User: How can a small helical protein grip a face of beta strands and loops, where hydrophobic side chains and exposed backbone lie among charges? The target is a SpaA-like prealbumin fold domain-containing protein from Streptomyces, and the binder is a 93-residue minibinder.

Target sequence: MTPTTGSLTLDKTDAKNGRPLAGAVFELWRESNDVPGLQTTGADPDTLTDAGCSTDGAGQCAFDDLPLGEYYLREIAVPEGYVLPANPVSGPFEVTEANSSEGVTVELSNKRGEPCKGKDCKDDTHKSTHA

Starting binder: SKKKEMKILLIIILIILKIMYKKTKDKKARKAIKFEIKIIKLLLKNKQVSEEALKELQKRITDLAYKVYGPKMAELINKIFDYFRKVMAKNKQ

Folding the sequences together gives this model.
């Protein structure tokens, strides 16, 4: 009677030390055009769900009540000091009847950026030599 | 700073989205507007937003504004995004 649904949990960490990383913002997309990979634009894009998330203090995002299918996570913002990956899209992750009760767990990490150097940080206090 | 300009942009867009939500009774538009409001609120907590994601956010919100208000509001929103992105690019220098 009720359609089977599953879940997806994202565990986000600092790539160097493995600590939980809070404040990384993700979109959850569902494969809906049968073309491999995530298509966010064009005539027949995949489906942007209404389940956006920012990772919490434990580095987690939880997505519940997901229809069966293939999903992508797209990172759209990172905490201060971190670098957004060159490829911000992860997946596909398959939510199936077989894994619906246990849920799908995804582990992702971000690398810290180099400290602001020279002219790349001209909008901060490095301009303390004011005239 | 770039962080201040991003926050100001997001607050302006949030206000516009809330007004758009009150204006339309189209269920699909209301759902889309609520999602964008949620995203904007999440981004306000962060200081480093993807440029690619910001461009796509601009496109989605402009398209919603076209649907809800028409082309004049869509153009205004586009100009607001473009202004702040230009200012943030200059402040990087």
């Amino acid at each position: 009677m009720t359609p089977t649904t599953g879940s997806l949990t994202l565990d986000k960490t600092d790539a160097k030390n493995g600590r939980p990383l809070a404040g990384a913002v993700f979109e959850l997309w569902r494969e809906s055009n049968d073309v491999p990979g995530l298509q966010t634009t064009g005539a027949d894009p995949d489906t942007l769900t209404d389940a956006g998330c920012s990772t919490d203090g434990a580095g987690q995002c939880a997505f519940d009540d997901l229809p069966l299918g293939e999903y992508y996570l797209r990172e759209i913002a990172v905490p201060e000091g971190y670098v957004l990956p060159a490829n911000p899209v992860s997946g596909p992750f398959e939510v199936t009847e077989a894994n619906s009760s246990e849920g799908v767990t995804v582990e992702l990490s971000n690398k810290r950026g180099e400290p602001c150097k020279g002219k790349d940080c001209k909008d901060d206090t490095h301009k303390s030599t004011h005239a | 700073s770039k962080k201040k300009e991003m926050k100001i942009l997001l607050i302006i867009i949030l206000i516009i989205l809330k007004i758009m939500y009150k204006k339309t009774k189209d269920k699909k538009a209301r759902k889309a507007i609520k999602f964008e409001i949620k995203i904007i609120k999440l981004l306000l907590k962060n200081k480093q937003v993807s440029e690619e994601a910001l461009k796509e956010l601009q496109k989605r919100i402009t398209d919603l504004a076209y649907k809800v208000y028409g082309p004049k509001m869509a153009e205004l929103i586009n100009k607001i995004f473009d202004y702040f992105r230009k200012v943030m690019a200059k402040n990087k220098q």

Reply: It has to cover nonpolar surface while giving buried polar groups a partner. All structures and outcomes here are computed by a model, not measured. Each variant is compared with the parent sequence, the best design up to that point.

User: Binder L43, in helix 2, rests on target I76. True or false: L43→I is predicted to cost binding.

Reply: False; predicted binding is retained, and the parent stays. Isoleucine only grazes I76, and binder Q48 loses its hydrogen bond to the backbone of target Y82, but neither change appears to matter much.

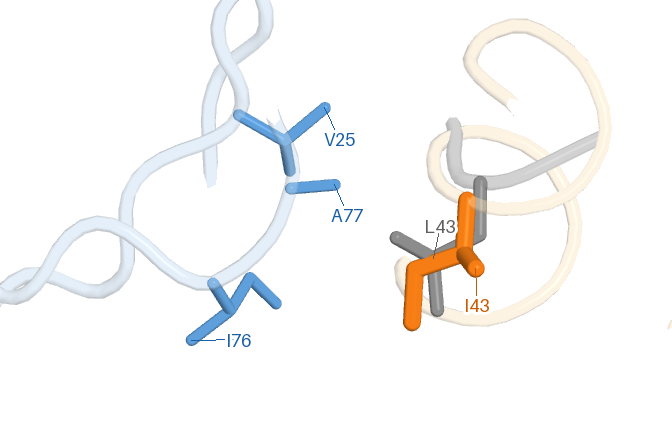
L43→I near target V25, I76 and A77, with the old side chain gray, the new one orange and target residues blue. Each close-up shows one of several predicted models, with close polar atoms joined by dashes; only those that persist from model to model count as bonds in the text.

User: Binder loop residue S50 pairs its backbone with target I76 and touches I76 and L84, while A53 in helix 3 also meets I76. Is S50→L/A53→R expected to keep, gain or lose binding?

Reply: Likely to lose a great deal. The model cannot place this binder reliably. Larger side chains probably crowd I76, though neither substitution can be blamed separately.

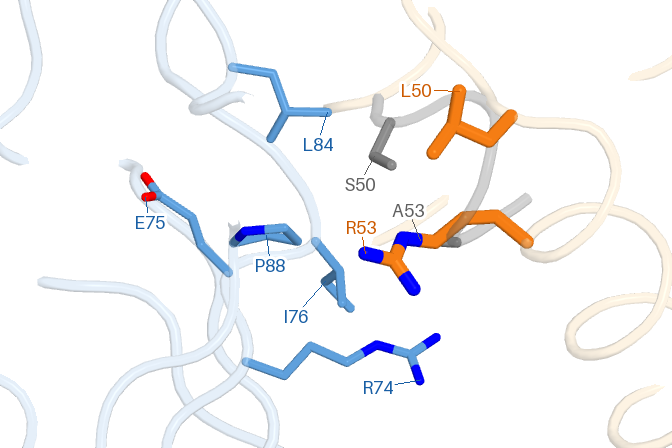
S50→L/A53→R near target R74, I76 and L84.

User: F84, in binder helix 4, has no stable target contact. How's binding affected by F84→Y?

Reply: Positively, in the prediction, and this becomes the parent sequence. Tyrosine makes no stable contact either, so the interface contacts do not explain the gain.

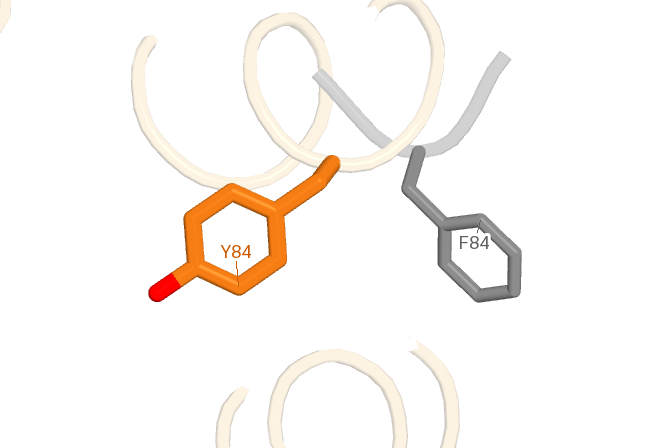
F84→Y, with no target residue close enough to draw.

User: N91, later in that helix, also lacks a lasting target contact. Tell me plainly whether N91→A helps or harms.

Reply: Neither, by the prediction, so it is not kept. Alanine likewise stays clear of the target.

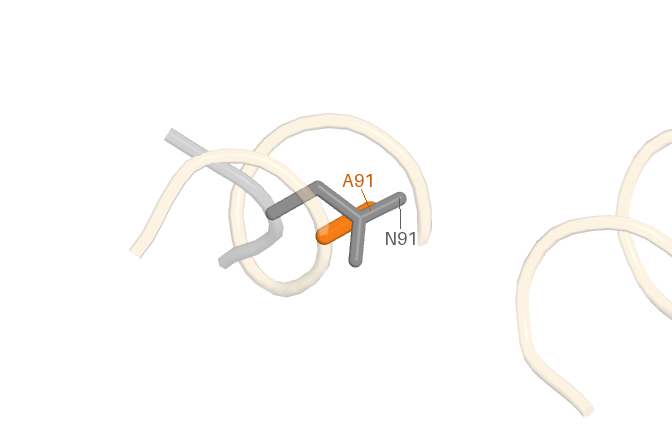
N91→A, with no target residue within drawing range.

User: F35, in binder helix 2, lies against target L48 and D50. True or false: F35→K would weaken modelled binding.

Reply: False; modelled binding improves, and K35 joins the parent. Lysine hydrogen-bonds to the backbone of target L48 and lies along T49 and D50. Binder K38 gains a bond to the D50 backbone, while binder L42 and L43 pick up contacts with target G52 and I76. This polar, acidic loop probably suits a flexible cation better than an aromatic ring.

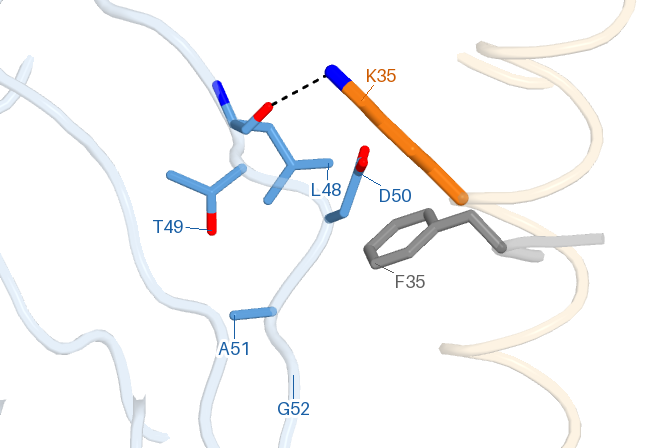
F35→K beside target L48, T49 and D50.

User: K47, on the binder's short strand, touches target G23, V25 and A77; binder S50 sits against target I76 and L84. Should K47→V/S50→A keep, gain or lose binding?

Reply: It is likely to gain, and both substitutions carry forward. Valine contacts target A77 and V78, while alanine preserves serine's backbone pairing and packing. Valine's strand preference and alanine's small nonpolar side chain may both suit this hydrophobic edge, but their contributions cannot be separated.

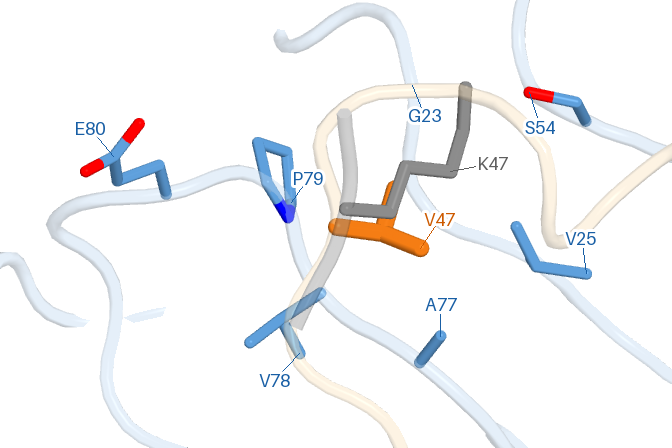
K47→V near target G23, V25, A77 and V78.

User: Binder Q48, on the same strand, pairs its backbone with target V78, packs against it and hydrogen-bonds to the Y82 backbone. How does Q48→F affect binding?

Reply: Very negatively, the model predicts. The V78 contacts survive, but the Y82 bond goes. The rigid ring may fit poorly beside the target's loop.

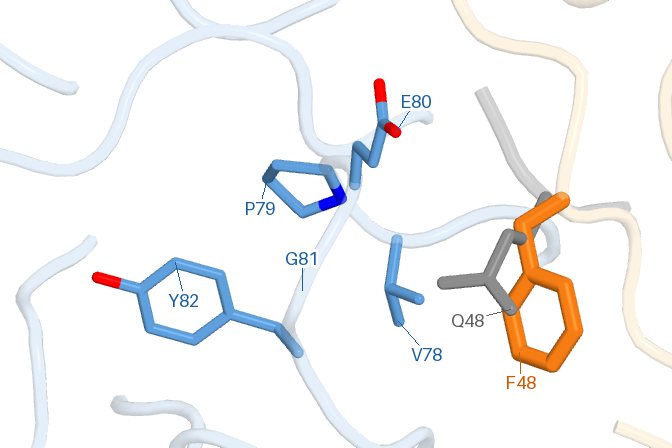
Q48→F near target V78, E80 and Y82.

User: Binder A50 now holds the place against target I76 and L84. Does A50→V help or harm?

Reply: It harms predicted binding severely. Valine keeps the I76 contacts but loses L84. With serine and alanine accepted, and leucine part of an earlier large loss, the position seems to need a small residue.

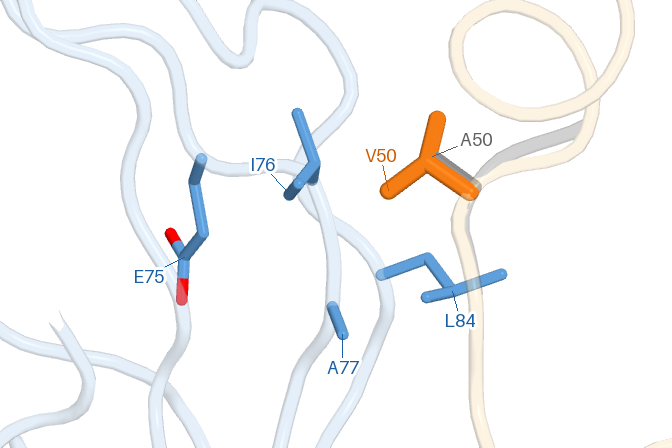
A50→V between target I76 and L84.

User: Binder Q48 engages target V78 and Y82, whereas N91 has no steady partner. True or false: Q48→L/N91→A is expected to cost binding.

Reply: False; binding is expected to hold, and the parent stands. Leucine keeps the V78 contacts and reaches target L84, while A91 stays clear. The Y82 bond is absent here too, so its loss alone probably does not explain phenylalanine's result. Shape, or compensation from L84, may make the difference.

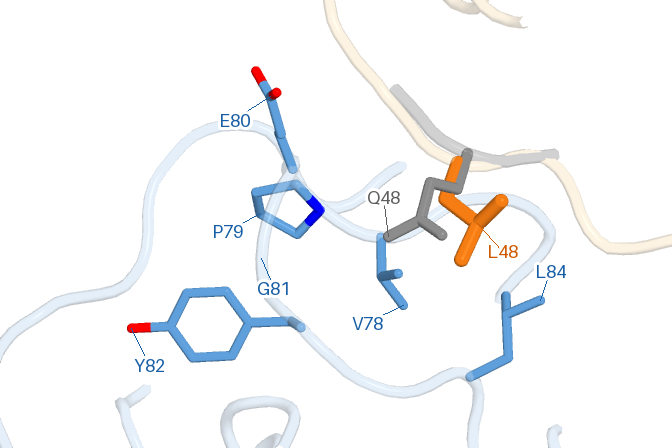
Q48→L near target V78, Y82 and L84.

User: N46, in the loop before the binder's strand, touches target E80. Is N46→V likely to keep, gain or lose binding?

Reply: Likely to lose heavily, with no dependable bound arrangement. Asparagine can adopt turn conformations that beta-branched valine resists, so the substitution may disturb the approach to the strand.

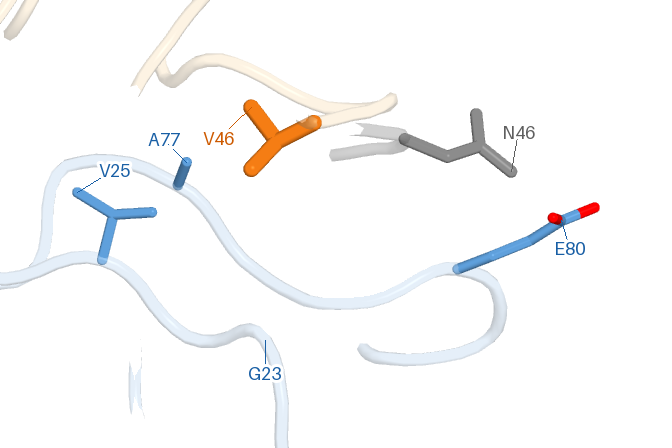
N46→V near target G23, A77 and E80.

User: Neither K59 in binder helix 3 nor N91 contacts the target consistently. What does K59→E/N91→A do to binding?

Reply: Little, in the prediction, and neither is adopted. Glutamate just brushes target T41 and alanine remains out of contact. Position 59 seems too peripheral for its charge to count.

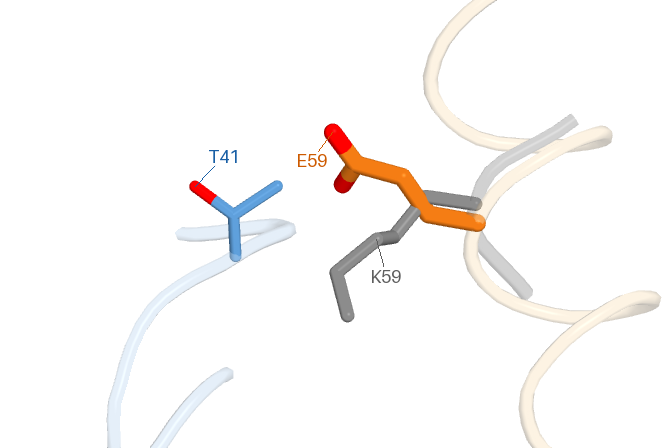
K59→E near target T41.

User: Binder E56, in helix 3, forms a salt bridge with target R74, hydrogen-bonds to T40 and touches T41. K2, at the binder's N-terminus, has no stable contact. Plainly, does K2→Y/E56→D help or harm?

Reply: Neither, as modelled, so the parent remains. Y2 finds no partner. Aspartate gives up T41 but retains the T40 bond and the salt bridge, and binder E52 gains a backbone hydrogen bond with R74. A shorter acid apparently serves.

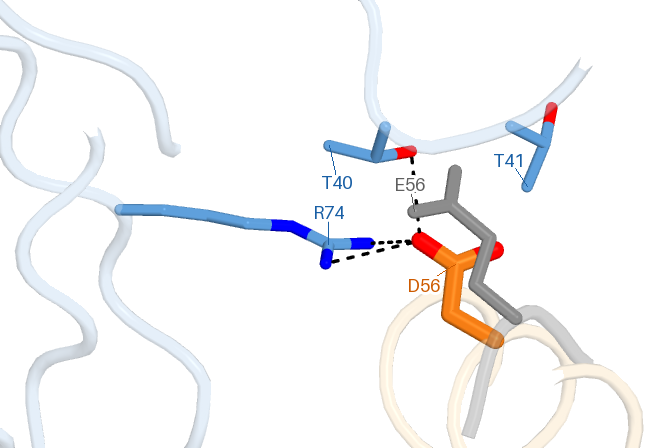
E56→D near target T40, T41 and R74.

User: Binder K35 engages target L48, T49 and D50. Binder R60, in helix 3, forms a salt bridge with target E27, though it lies near the similarly charged R74. True or false: K35→E/R60→Q would reduce predicted binding.

Reply: True, and sharply; no reliable complex emerges. An acid near target D50 could be repelled, and glutamine cannot form the E27 salt bridge. Either or both may be responsible.

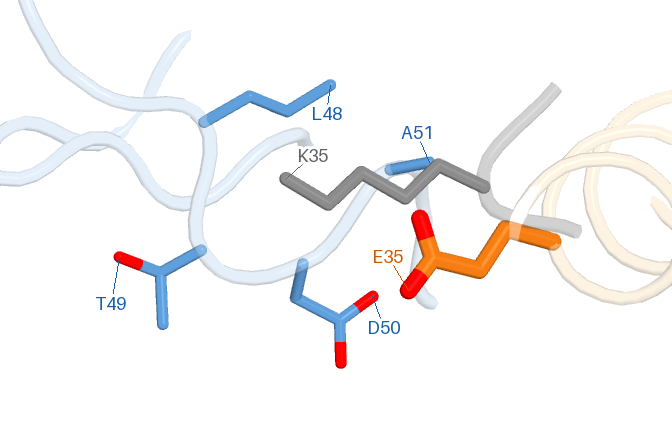
K35→E beside target L48, T49 and D50.

User: Binder Q48 contacts target V78 and Y82, while E51 in helix 3 has no regular partner. Would Q48→L/E51→K keep, gain or lose binding?

Reply: It is likely to keep it, without replacing the parent. Leucine again trades the Y82 bond for contact with target L84, and K51 stays unengaged. Binder N46 also gains a backbone bond with target E80. This supports leucine being an acceptable fit.

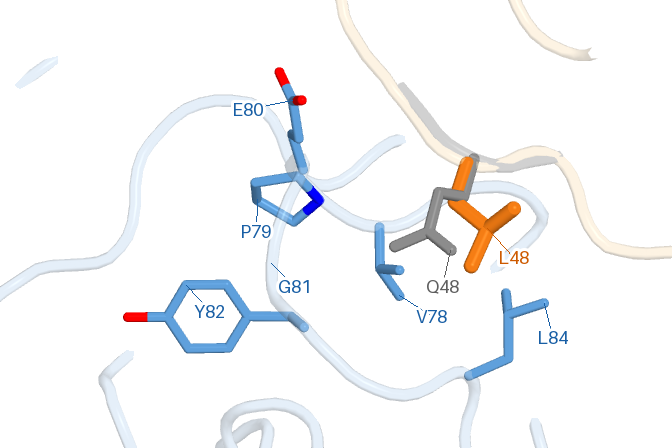
Q48→L beside target V78, E80, Y82 and L84.

User: I39, in binder helix 2, lightly touches target E27, L48 and I76. How's binding affected by I39→M?

Reply: Negatively, according to the model. Methionine settles against I76, and binder V47 gains contact with target V25, so the contacts do not readily explain the loss.

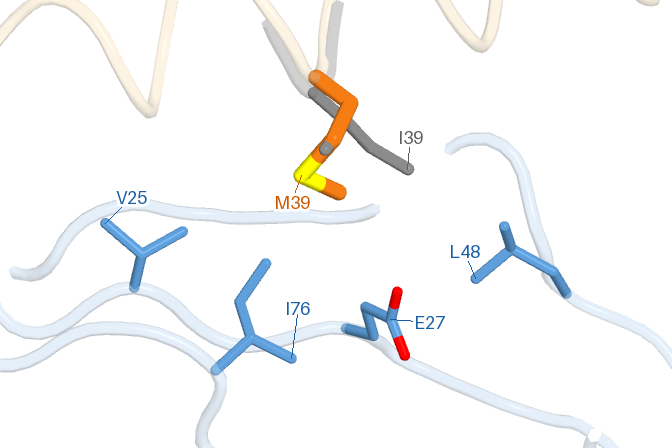
I39→M among target V25, E27, L48 and I76.

User: Binder E52, in helix 3, grazes target R74, while E56 engages R74, T40 and T41. Tell me whether E52→A/E56→Q helps or harms.

Reply: It harms predicted binding greatly. Alanine still grazes R74, and glutamine hydrogen-bonds to T40 and R74, but the salt bridge is gone. Losing negative charge near R74 is the likely cause, although this variant cannot apportion the loss.

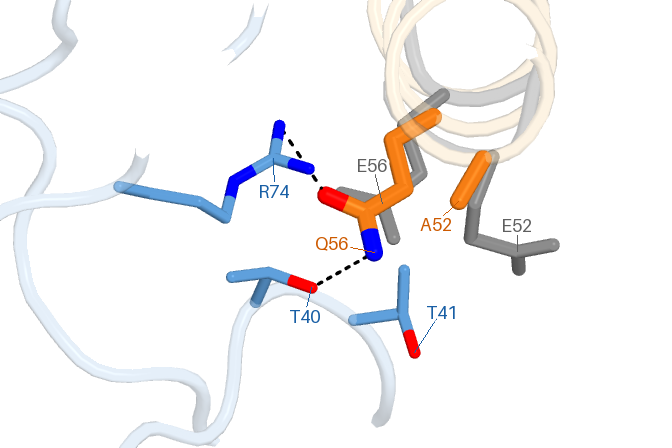
E52→A/E56→Q near target T40, T41 and R74.

User: Take those same glutamates beside target R74. True or false: E52→D/E56→P is predicted to cost binding.

Reply: True, predicted binding falls, though less steeply. D52 makes a backbone hydrogen bond with R74; proline rests on target T40 and T41 without a salt bridge. Binder K38 also loses its bond to target D50. Keeping an acid at 52 might soften the loss, but that is uncertain.

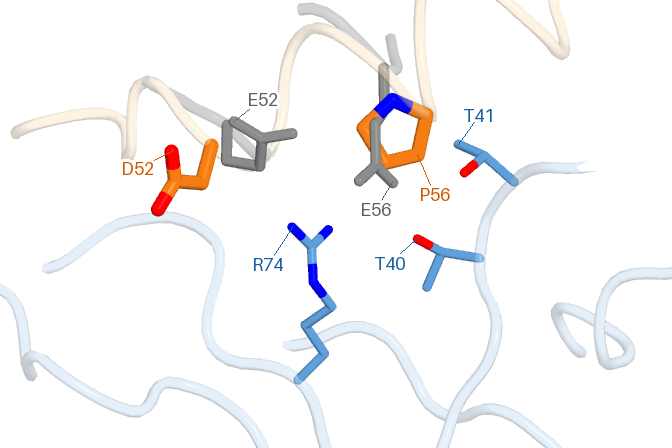
E52→D/E56→P beside target T40, T41 and R74.

User: Now binder E56 alone, with its links to target T40, T41 and R74. Is E56→K expected to keep, gain or lose binding?

Reply: Likely to lose a lot. Lysine still bonds to T40 but puts positive charge beside R74, and binder A50 loses its packing against target I76. Repulsion replacing attraction is the probable reason.

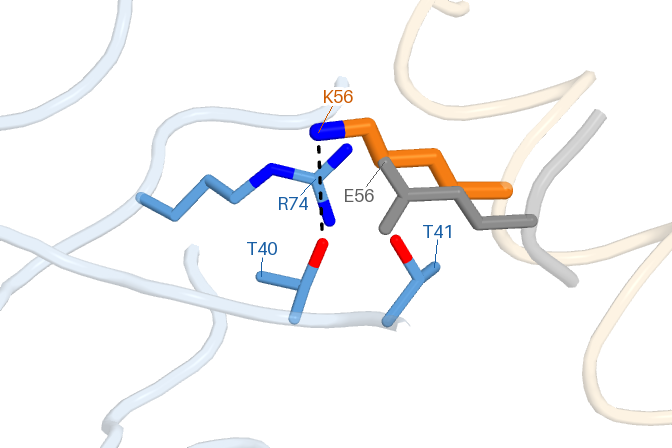
E56→K near target T40, T41 and R74.

User: And how does E56→R, at that same salt bridge to target R74, affect binding?

Reply: Very negatively in the prediction, which yields no trustworthy placement. A bulky cation facing R74 fits the pattern: among the variants at 56, only the one retaining an acid holds its ground.

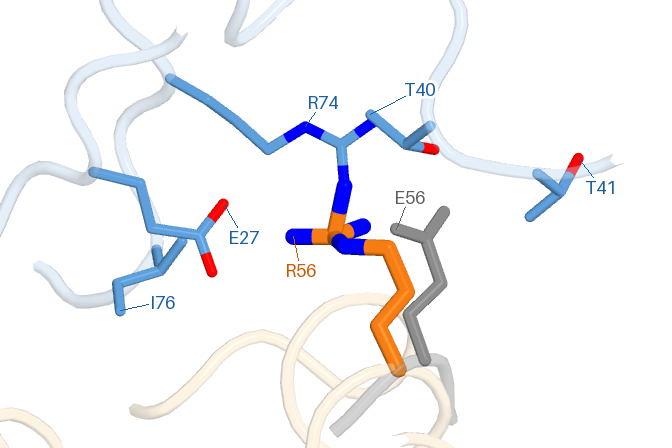
E56→R near target E27, T40, T41 and R74.

User: Which design comes out best overall?

Reply: The one carrying F35→K/K47→V/S50→A/F84→Y. Its modelled interface is confident, and its predicted binding is far better than the starting binder's.

Final binder: SKKKEMKILLIIILIILKIMYKKTKDKKARKAIKKEIKIIKLLLKNVQVAEEALKELQKRITDLAYKVYGPKMAELINKIFDYYRKVMAKNKQ

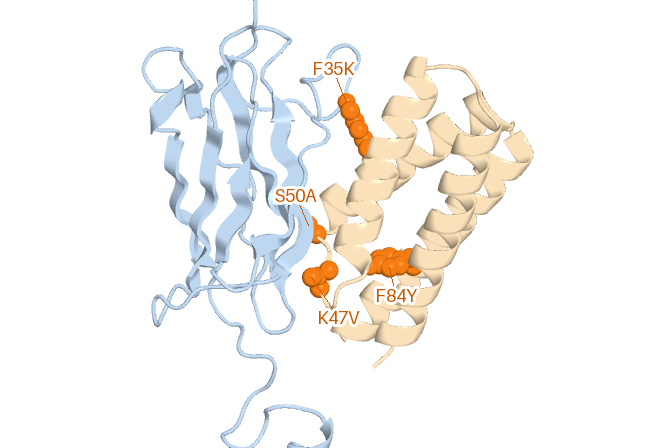
The final complex, with the target pale blue, the binder pale orange and side chains that differ from the start as orange spheres.

User: What does this target want from a binder?

Reply: The predictions favor backbone pairing from binder positions 48 and 50 to target V78 and I76, surrounded by compact nonpolar packing. Binder V47 covers target A77 and V78, L42 and L43 cover V25, and L43, A50 and A53 gather around I76. Position 50 does best small, 48 accepts glutamine or apparently leucine, and asparagine at 46 and isoleucine at 39 outperform the alternatives tried.

Around that core, they favor matched polar groups: lysine at 35 by the target's L48–D50 loop, and an acid at 56 facing target R74. Binder R60 pairs with target E27 and K3 with E80, though neither is tested alone. Tyrosine is preferred at binder position 84 for reasons the contacts leave open.

The predictions disfavor bulk at 50, phenylalanine at 48, valine at 46, methionine at 39, removing the positive charges at 35 and 60 together, and loss of the acid at 56, especially to a cation.